# Nanobody mutations against a Collinsella leucine-rich repeat protein

The target is a leucine-rich repeat domain-containing protein from Collinsella sp. An271.

Target sequence: MHPASSITSLDLSGCPALVSLDCSGNLIESLDLSGLPALERLDCWDNLIESLDVSACPSLWQLYCQGNRIADLTALREWLAQDGRLGAVEPQLAGEGEIEI

Starting nanobody, numbered sequentially along the chain: QVQLQESGGGLVQAGGSLRLSCVASGRTDGINKIVWFRQAPGKERKFVAAIRGDVTLYAESVKGRFTISRDNAKNTVHLQMNSLKPEDTAVYYCHSFDRFTYEGYWGKGTQVTVSS

Modelled complex:
Amino acid sequence: MHPASSITSLDLSGCPALVSLDCSGNLIESLDLSGLPALERLDCWDNLIESLDVSACPSLWQLYCQGNRIADLTALREWLAQDGRLGAVEPQLAGEGEIEI
Amino acid sequence: QVQLQESGGGLVQAGGSLRLSCVASGRTDGINKIVWFRQAPGKERKFVAAIRGDVTLYAESVKGRFTISRDNAKNTVHLQMNSLKPEDTAVYYCHSFDRFTYEGYWGKGTQVTVSS
């Protein structure tokens, strides 16, 4: 189970040419996207991420980050609302008030 | 479709213990991660603990007191809660995504009340 012990974090510092990352369905608590200028597609849904900053990824056009614990979605909603952007930022698994059934 | 059902909640005095269960039923072959959350009245739902395969993760507030484990024979995940505090009072929910359909599922919750 070697990959399972590293699933809580990813070190992306050596990957500036990375175009696509799918790390969905793991136990990741944070994801550092600095230094990924070529990243176009990020699927990080179904993790335990508390904040996600995509501002370092000017080539990003696809983002699936639903099913995390991101409390402040303001910047991500604004990002998703721009033309040519695809993805989902909701729902998040932490928040006030309600459980949908 | 998948159904998740929590059980094991109840009323316990501070310092006591409870063991919660989350049973998955239906087409469960895509369920490989279970996450426990809790929500106190008027508060945000908060992460408690997670298990994926043999890897576990805990919120800082419960480390050393709570243990998450899996019984594969029964499609059941357990949350052993020791040294309970009034601050642990909440409805506890389990959640999972199905890796084949990409759908998320919540249980209906089980109430834990810790009296001082």
């Amino acid at each position: 189970m070697h990959p399972a012990s590293s699933i809580t974090s990813l070190d992306l510092s050596g990957c500036p040419a990375l175009v696509s990352l799918d790390c969905s369905g793991n136990l990741i608590e944070s994801l550092d996207l600095s230094g990924l200028p070529a990243l176009e597609r990020l699927d990080c849904w179904d993790n335990l991420i508390e904040s996600l900053d995509v501002s370092a990824c000017p080539s990003l056009w696809q983002l699936y980050c639903q099913g995390n614990r991101i409390a402040d979605l303001t910047a991500l909603r604004e990002w998703l609302a721009q033309d040519g952007r695809l993805g989902a930022v909701e729902p998040q698994l932490a928040g006030e008030g309600e459980i949908e059934i | 479709q998948v159904q998740l059902q929590e059980s094991g909640g109840g009323l316990v005095q501070a310092g006591g213990s409870l063991r919660l269960s989350c049973v998955a039923s239906g087409r469960t072959d895509g369920i490989n991660k279970i996450v426990w959350f809790r929500q106190a009245p008027g508060k945000e739902r908060k992460f408690v603990a997670a298990i994926r395969g043999d890897v576990t993760l805990y919120a800082e507030s419960v480390k050393g007191r709570f243990t998450i484990s899996r019984d594969n024979a029964k499609n059941t995940v357990h949350l052993q809660m020791n040294s309970l505090k009034p601050e642990d009072t909440a409805v506890y929910y389990c959640h999972s995504f199905d890796r084949f359909t990409y759908e998320g599922y919540w249980g209906k919750g089980t109430q834990v009340t810790v009296s001082s």

All structures and binding outcomes here come from computational prediction, not from measurement.

## Design 1: Y102R

Problem: Binder Y102, in CDR3, rests against target W45. What does Y102R do to the starting design?

Solution: The mutation is predicted to be advantageous and is carried forward. R102 keeps the W45 contact and adds a salt bridge to target D43, so arginine probably suits this pairing of ring and acid. Binder R45 and R99 also gain hydrogen bonds, to target G97 and S24 respectively.

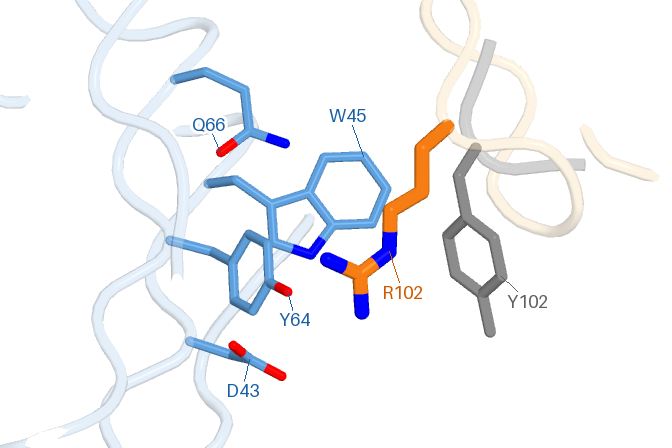
Y102R near target D43 and W45, with the old side chain gray, the new one orange and target residues blue. Here and below, any dashes link polar atoms that lie close in one sampled model; the text goes by what most predictions agree on, which may be fewer bonds.

## Design 2: F97L and R102D

Problem: In CDR3, F97 packs against target W45, D46 and G67, while R102 pairs with target D43 and touches W45. How do F97L and R102D fare together?

Solution: The pair is predicted to be severely damaging and is dropped. No reliable binding arrangement emerges. Aspartate may repel D43, but its effect is not separated from the loss of the ring at 97.

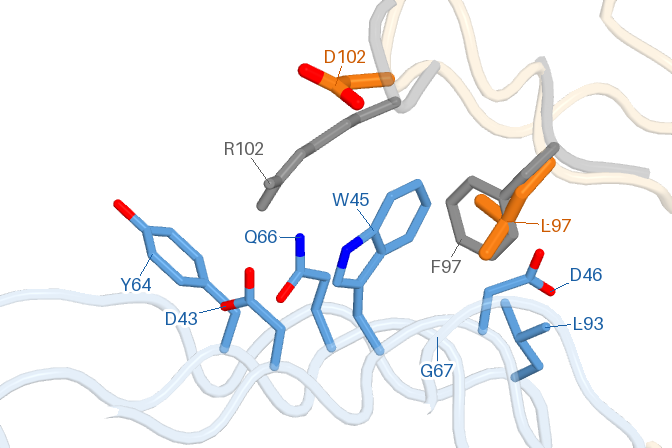
F97L and R102D, overlaid on the earlier pose, near target D43, W45 and D46.

## Design 3: R52L and R99T

Problem: R52, in CDR2, hydrogen-bonds to the target G25 backbone and touches N26 and L27. R99, in CDR3, hydrogen-bonds to target S24, touches G25 and W45, and forms a salt bridge with D46. What follows from R52L with R99T?

Solution: The result is predicted to be very damaging, so both arginines stay. L52 contacts target S6, N26 and L27, but T99 only grazes W45. The binder shifts, and its framework R45 loses hydrogen bonds to target L93 and G95. Losing R99's polar contacts is a plausible cause, though neither mutation is isolated.

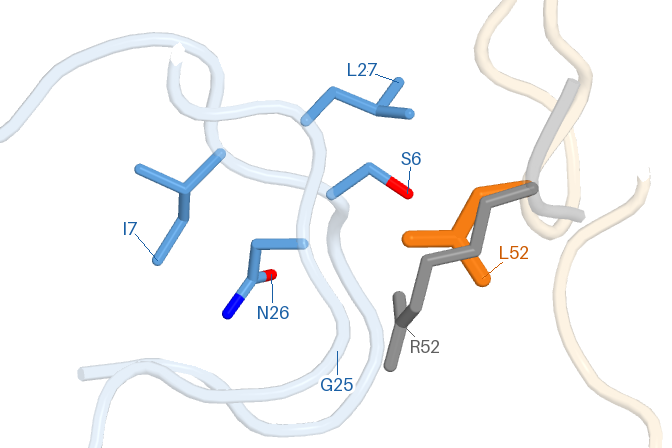
R52L near target S6, G25, N26 and L27.

## Design 4: R52F

Problem: Binder R52 lies along the target loop from G25 to L27. Can phenylalanine take its place?

Solution: R52F is predicted to be highly damaging and is set aside. The model cannot place the binder with confidence. A rigid, bulky ring may fit poorly where flexible arginine can bend.

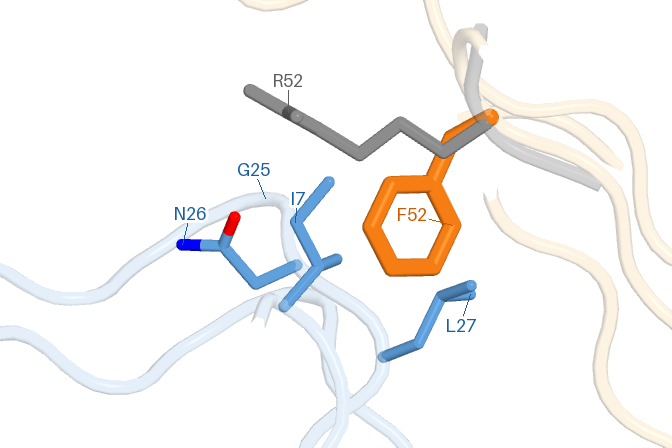
R52F, overlaid on the earlier pose, near target G25, N26 and L27.

## Design 5: K33M and R52V

Problem: K33, in CDR1, forms a salt bridge with target D46, hydrogen-bonds to the N26 and D46 backbones, and touches L27. Binder R52 contacts target G25 to L27. What happens with K33M and R52V?

Solution: This combination is predicted to be severely damaging and is discarded. The binder docks differently, with M33 against target D46 and L93 and V52 making no lasting contact. Methionine cannot supply lysine's charge, which may matter, although either mutation could be responsible.

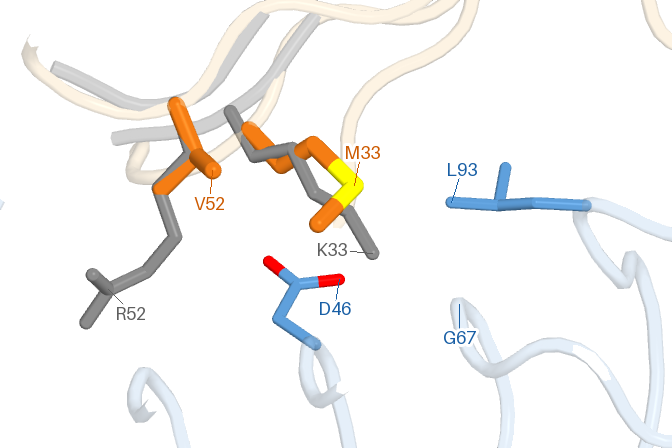
K33M and R52V, with the old binder overlaid on the new pose, near target D46, G67 and L93.

## Design 6: L57Y and R102W

Problem: L57, in CDR2, touches target T8, L27 and E29, and binder R102 meets target D43 and W45. How does the interface respond to L57Y and R102W?

Solution: Together they are predicted to be strongly damaging, and neither is kept. There is no dependable pose to inspect. Crowding at 57 and loss of charge at 102 are both possible explanations.

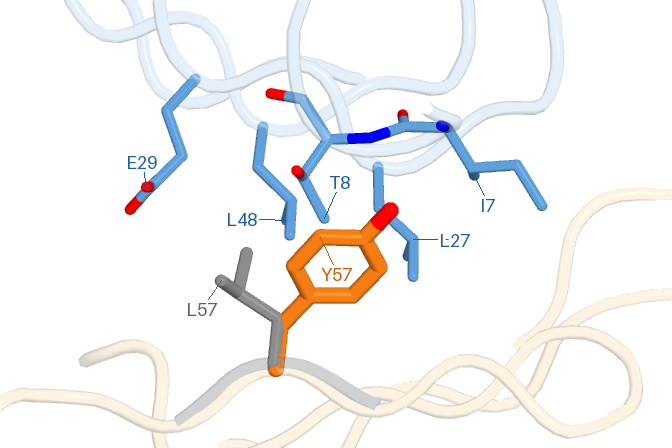
L57Y, overlaid on the earlier pose, near target T8, L27 and E29.

## Design 7: R102F

Problem: Binder R102 combines packing on target W45 with a salt bridge to D43. What is the effect of R102F alone?

Solution: It is predicted to be very damaging, so arginine remains. F102 still touches W45 but cannot pair with D43. A few contacts appear elsewhere, while the R45 and R99 hydrogen bonds gained by the binder in design 1 disappear. This suggests that a ring alone cannot replace arginine here.

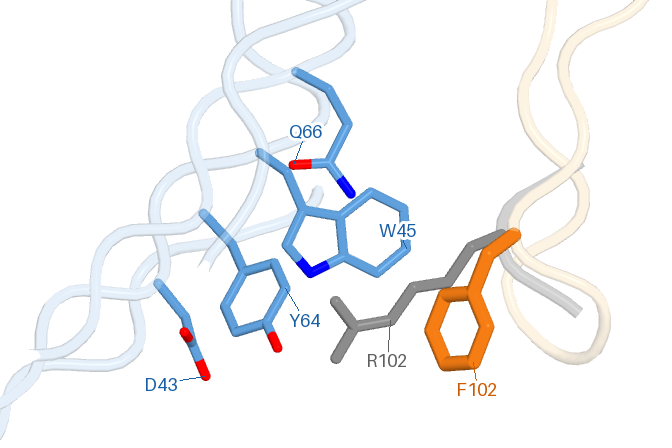
R102F near target D43 and W45.

## Design 8: V55Y

Problem: In the best design so far, CDR2 residue V55 touches target I7 and L27. What does V55Y change?

Solution: The mutation is predicted to be tolerated, with no real gain, and is not adopted. Y55 keeps the I7 contact and loses L27. The position probably has room for a larger side chain but little use for it.

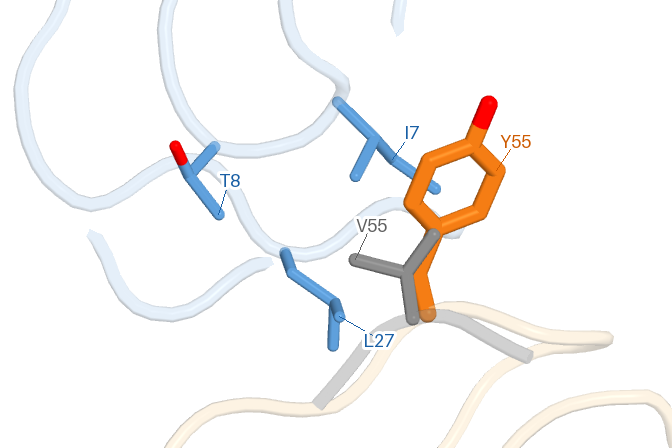
V55Y near target I7, T8 and L27.

## Design 9: R52Y

Problem: Binder R52 donates a hydrogen bond to the target G25 backbone and packs on N26 and L27. Tyrosine can also donate one, so how does R52Y fare?

Solution: Like phenylalanine, tyrosine is predicted to be severely damaging and is rejected. The binder's placement becomes uncertain. The hydroxyl offers no rescue, which points to ring bulk as the likely difficulty.

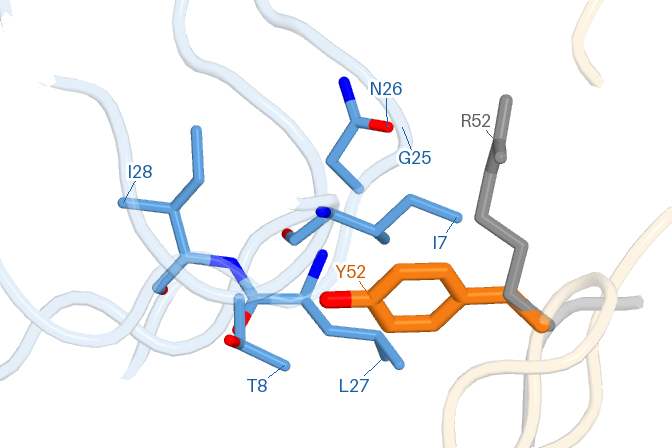
R52Y, overlaid on the earlier pose, near target G25, N26 and L27.

## Design 10: L57R and H95W

Problem: Binder L57 sits against target T8, L27 and E29, and H95, in CDR3, touches target L93. What comes of L57R with H95W?

Solution: The double mutation is predicted to be highly damaging and goes no further. Although arginine could in principle pair with E29, no trustworthy complex forms in the model. Both side chains grow, so either might crowd the interface.

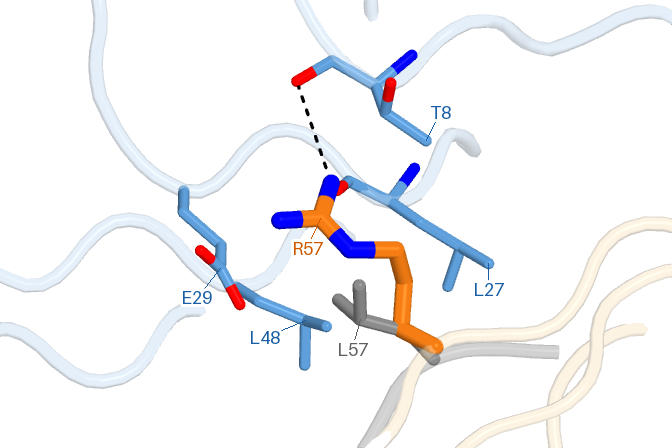
L57R near target T8, L27, E29 and L48.

## Design 11: F97L

Problem: The ring of binder F97 spans target W45, D46 and G67. What does F97L do by itself?

Solution: It is predicted to be damaging, though less so than the pair in design 2, and is not retained. L97 no longer reaches G67, and binder R99 loses a hydrogen bond to target S24. Leucine probably covers this patch less fully than a flat ring. The comparison also suggests that R102D adds its own penalty in design 2.

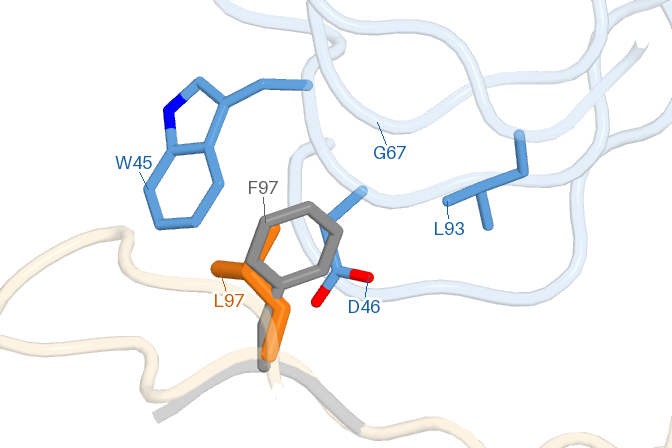
F97L near target W45, D46 and G67.

## Design 12: L57V and F97Y

Problem: Binder L57 contacts target T8, L27 and E29, while binder F97 covers target W45, D46 and G67. How do L57V and F97Y compare with the best design so far?

Solution: The pair is predicted to be advantageous, and both are carried forward. V57 trades target T8 for L48, and Y97 keeps the same three partners. Binder R52 and V55 gain contacts with target S6. CDR2 may settle more closely against the target, but the benefit cannot be assigned to either mutation.

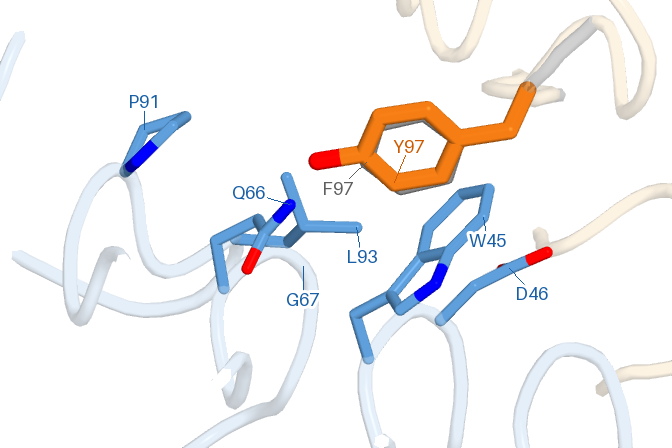
F97Y near target W45, D46, Q66 and G67.

## Design 13: K33R and Y97R

Problem: Binder K33 pairs with target D46 and hydrogen-bonds to the N26 and D46 backbones. Binder Y97 packs on target W45, D46 and G67. What do K33R and Y97R bring?

Solution: They are predicted to be strongly damaging and are abandoned. Both arginines form salt bridges with D46, but R33 swaps lysine's backbone bonds for one to target N47, and R97 loses G67. Binder R102 also loses its bridge to target D43. Too much positive charge may be gathering around one aspartate.

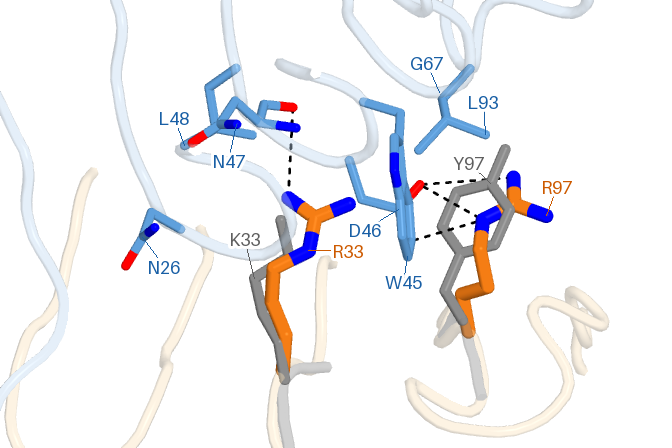
K33R and Y97R near target N26, W45, D46 and N47.

## Design 14: R52S

Problem: Binder R52 now hydrogen-bonds to target S6 through both backbone and side chain, bonds to the G25 backbone and touches L27. What is the effect of R52S?

Solution: Serine is predicted to be tolerated, leaving the best design so far unchanged. S52 gives up G25 but retains the S6 hydrogen bonds and the L27 contact. Arginine's length and charge thus appear dispensable in this design.

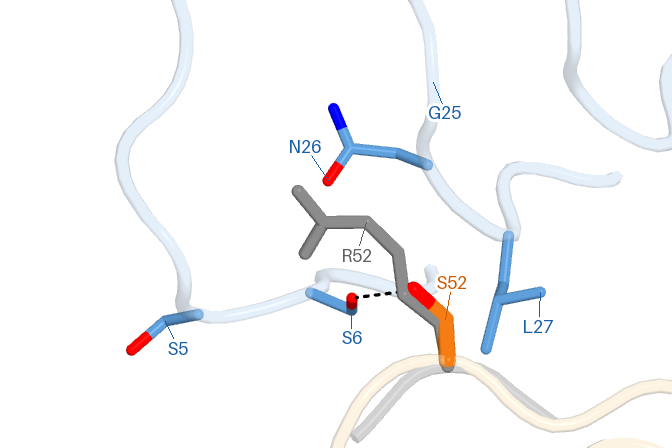
R52S near target S6, G25 and L27.

## Design 15: A50V and Y97R

Problem: A50, in CDR2, touches target L48, and binder Y97 lies over target W45, D46 and G67. How does A50V with Y97R perform?

Solution: This design is predicted to be severely damaging and is dropped. It yields no convincing pose. Y97R is shared with design 13, making the loss of the ring a suspect, although valine could also crowd L48.

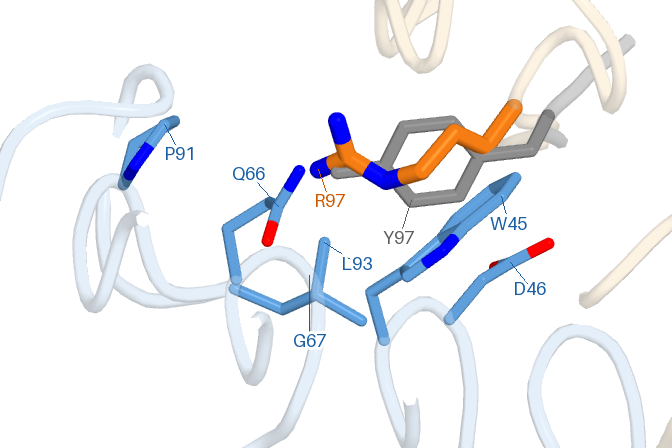
Y97R near target W45, D46 and G67.

## Design 16: R52E and Y97D

Problem: Binder R52 contacts target S6, G25 and L27, and binder Y97 contacts target W45, D46 and G67. What happens with R52E and Y97D?

Solution: The two acids are predicted to be very damaging, and neither is adopted. The model finds no reliable way to dock the binder. D97 would replace a ring with negative charge beside D46, a plausible conflict, but E52 may contribute too.

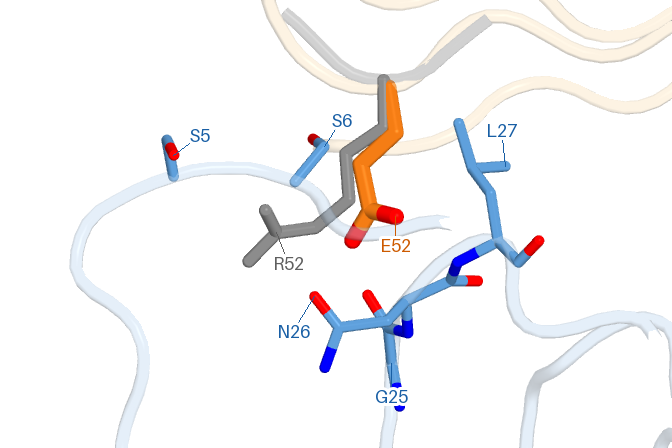
R52E, overlaid on the earlier pose, near target S6, G25 and L27.

## Design 17: R52T and R102Y

Problem: Binder R52 hydrogen-bonds to target S6 and G25, while binder R102 engages target D43 and W45. What results from R52T with R102Y?

Solution: The combination is predicted to be highly damaging and is discarded. T52 touches S6 and L27 without hydrogen bonds, and Y102 keeps only W45. The binder shifts, losing framework contacts with target G95 and E96. Undoing design 1 probably contributes, and threonine's branched shape may as well.

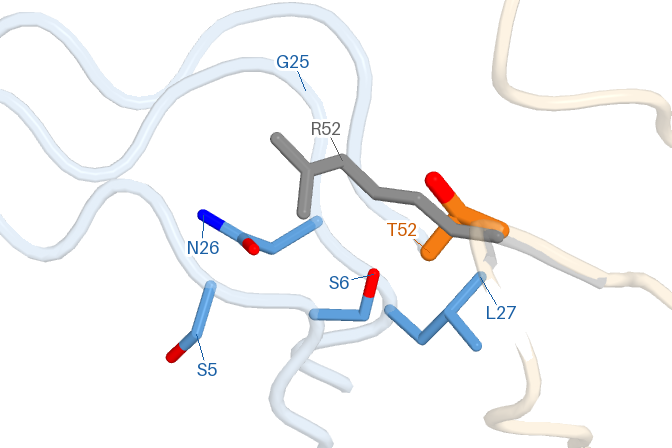
R52T near target S6, G25 and L27.

## Design 18: N32Y and R52G

Problem: N32, in CDR1, has no lasting target contact, and binder R52 contacts target S6, G25 and L27. How do N32Y and R52G fare?

Solution: The pair is predicted to be advantageous, and both are kept. Y32 hydrogen-bonds to target H2 and packs against H2 and A4, while G52 holds a backbone hydrogen bond to S6. Binder I31 and I34 now touch target M1, and I31 bonds to the H2 backbone. Engaging the target's N-terminus may outweigh the accompanying loss of binder R102's bridge to target D43, though neither mutation is tested alone.

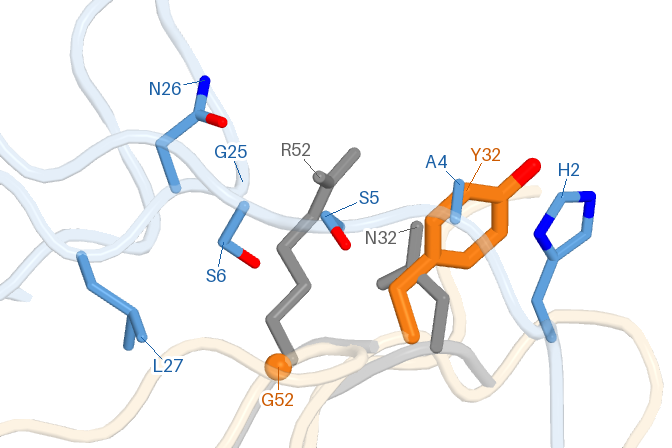
N32Y and R52G near target H2, A4 and S6.

## What the predictions favor

Design 18 is the best overall, carrying N32Y, R52G, L57V, F97Y and Y102R. Its interface is modelled with confidence, and its predicted binding is much better than the starting design's.

Final sequence: QVQLQESGGGLVQAGGSLRLSCVASGRTDGIYKIVWFRQAPGKERKFVAAIGGDVTVYAESVKGRFTISRDNAKNTVHLQMNSLKPEDTAVYYCHSYDRFTREGYWGKGTQVTVSS

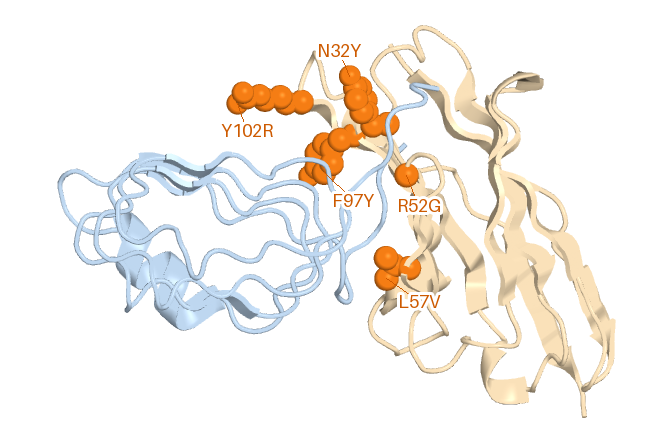
The final complex, with the target pale blue, the binder pale orange and the side chains that differ from the start as orange spheres.

Around target W45 and D46, the predictions favor an aromatic ring at binder 97, with K33 and R99 supplying salt bridges and hydrogen bonds. Arginine is preferred at binder 102, although its bridge to target D43 does not persist in the final model.

Along the target's N-terminal stretch, they favor tyrosine at binder 32 together with glycine at 52. Binder V57 offers a compact hydrophobic side chain to target L27 and L48, while binder 55 accepts valine or tyrosine. Framework residues F37, R45, Y93 and W106, never mutated here, hold the target's tail from L93 to I99.

The clearest things to avoid are rings at binder 52, phenylalanine at 102 and leucine at 97. Evidence from paired mutations also cautions against charge at 97, acid at 102, larger residues at 57, and replacing K33 or R99.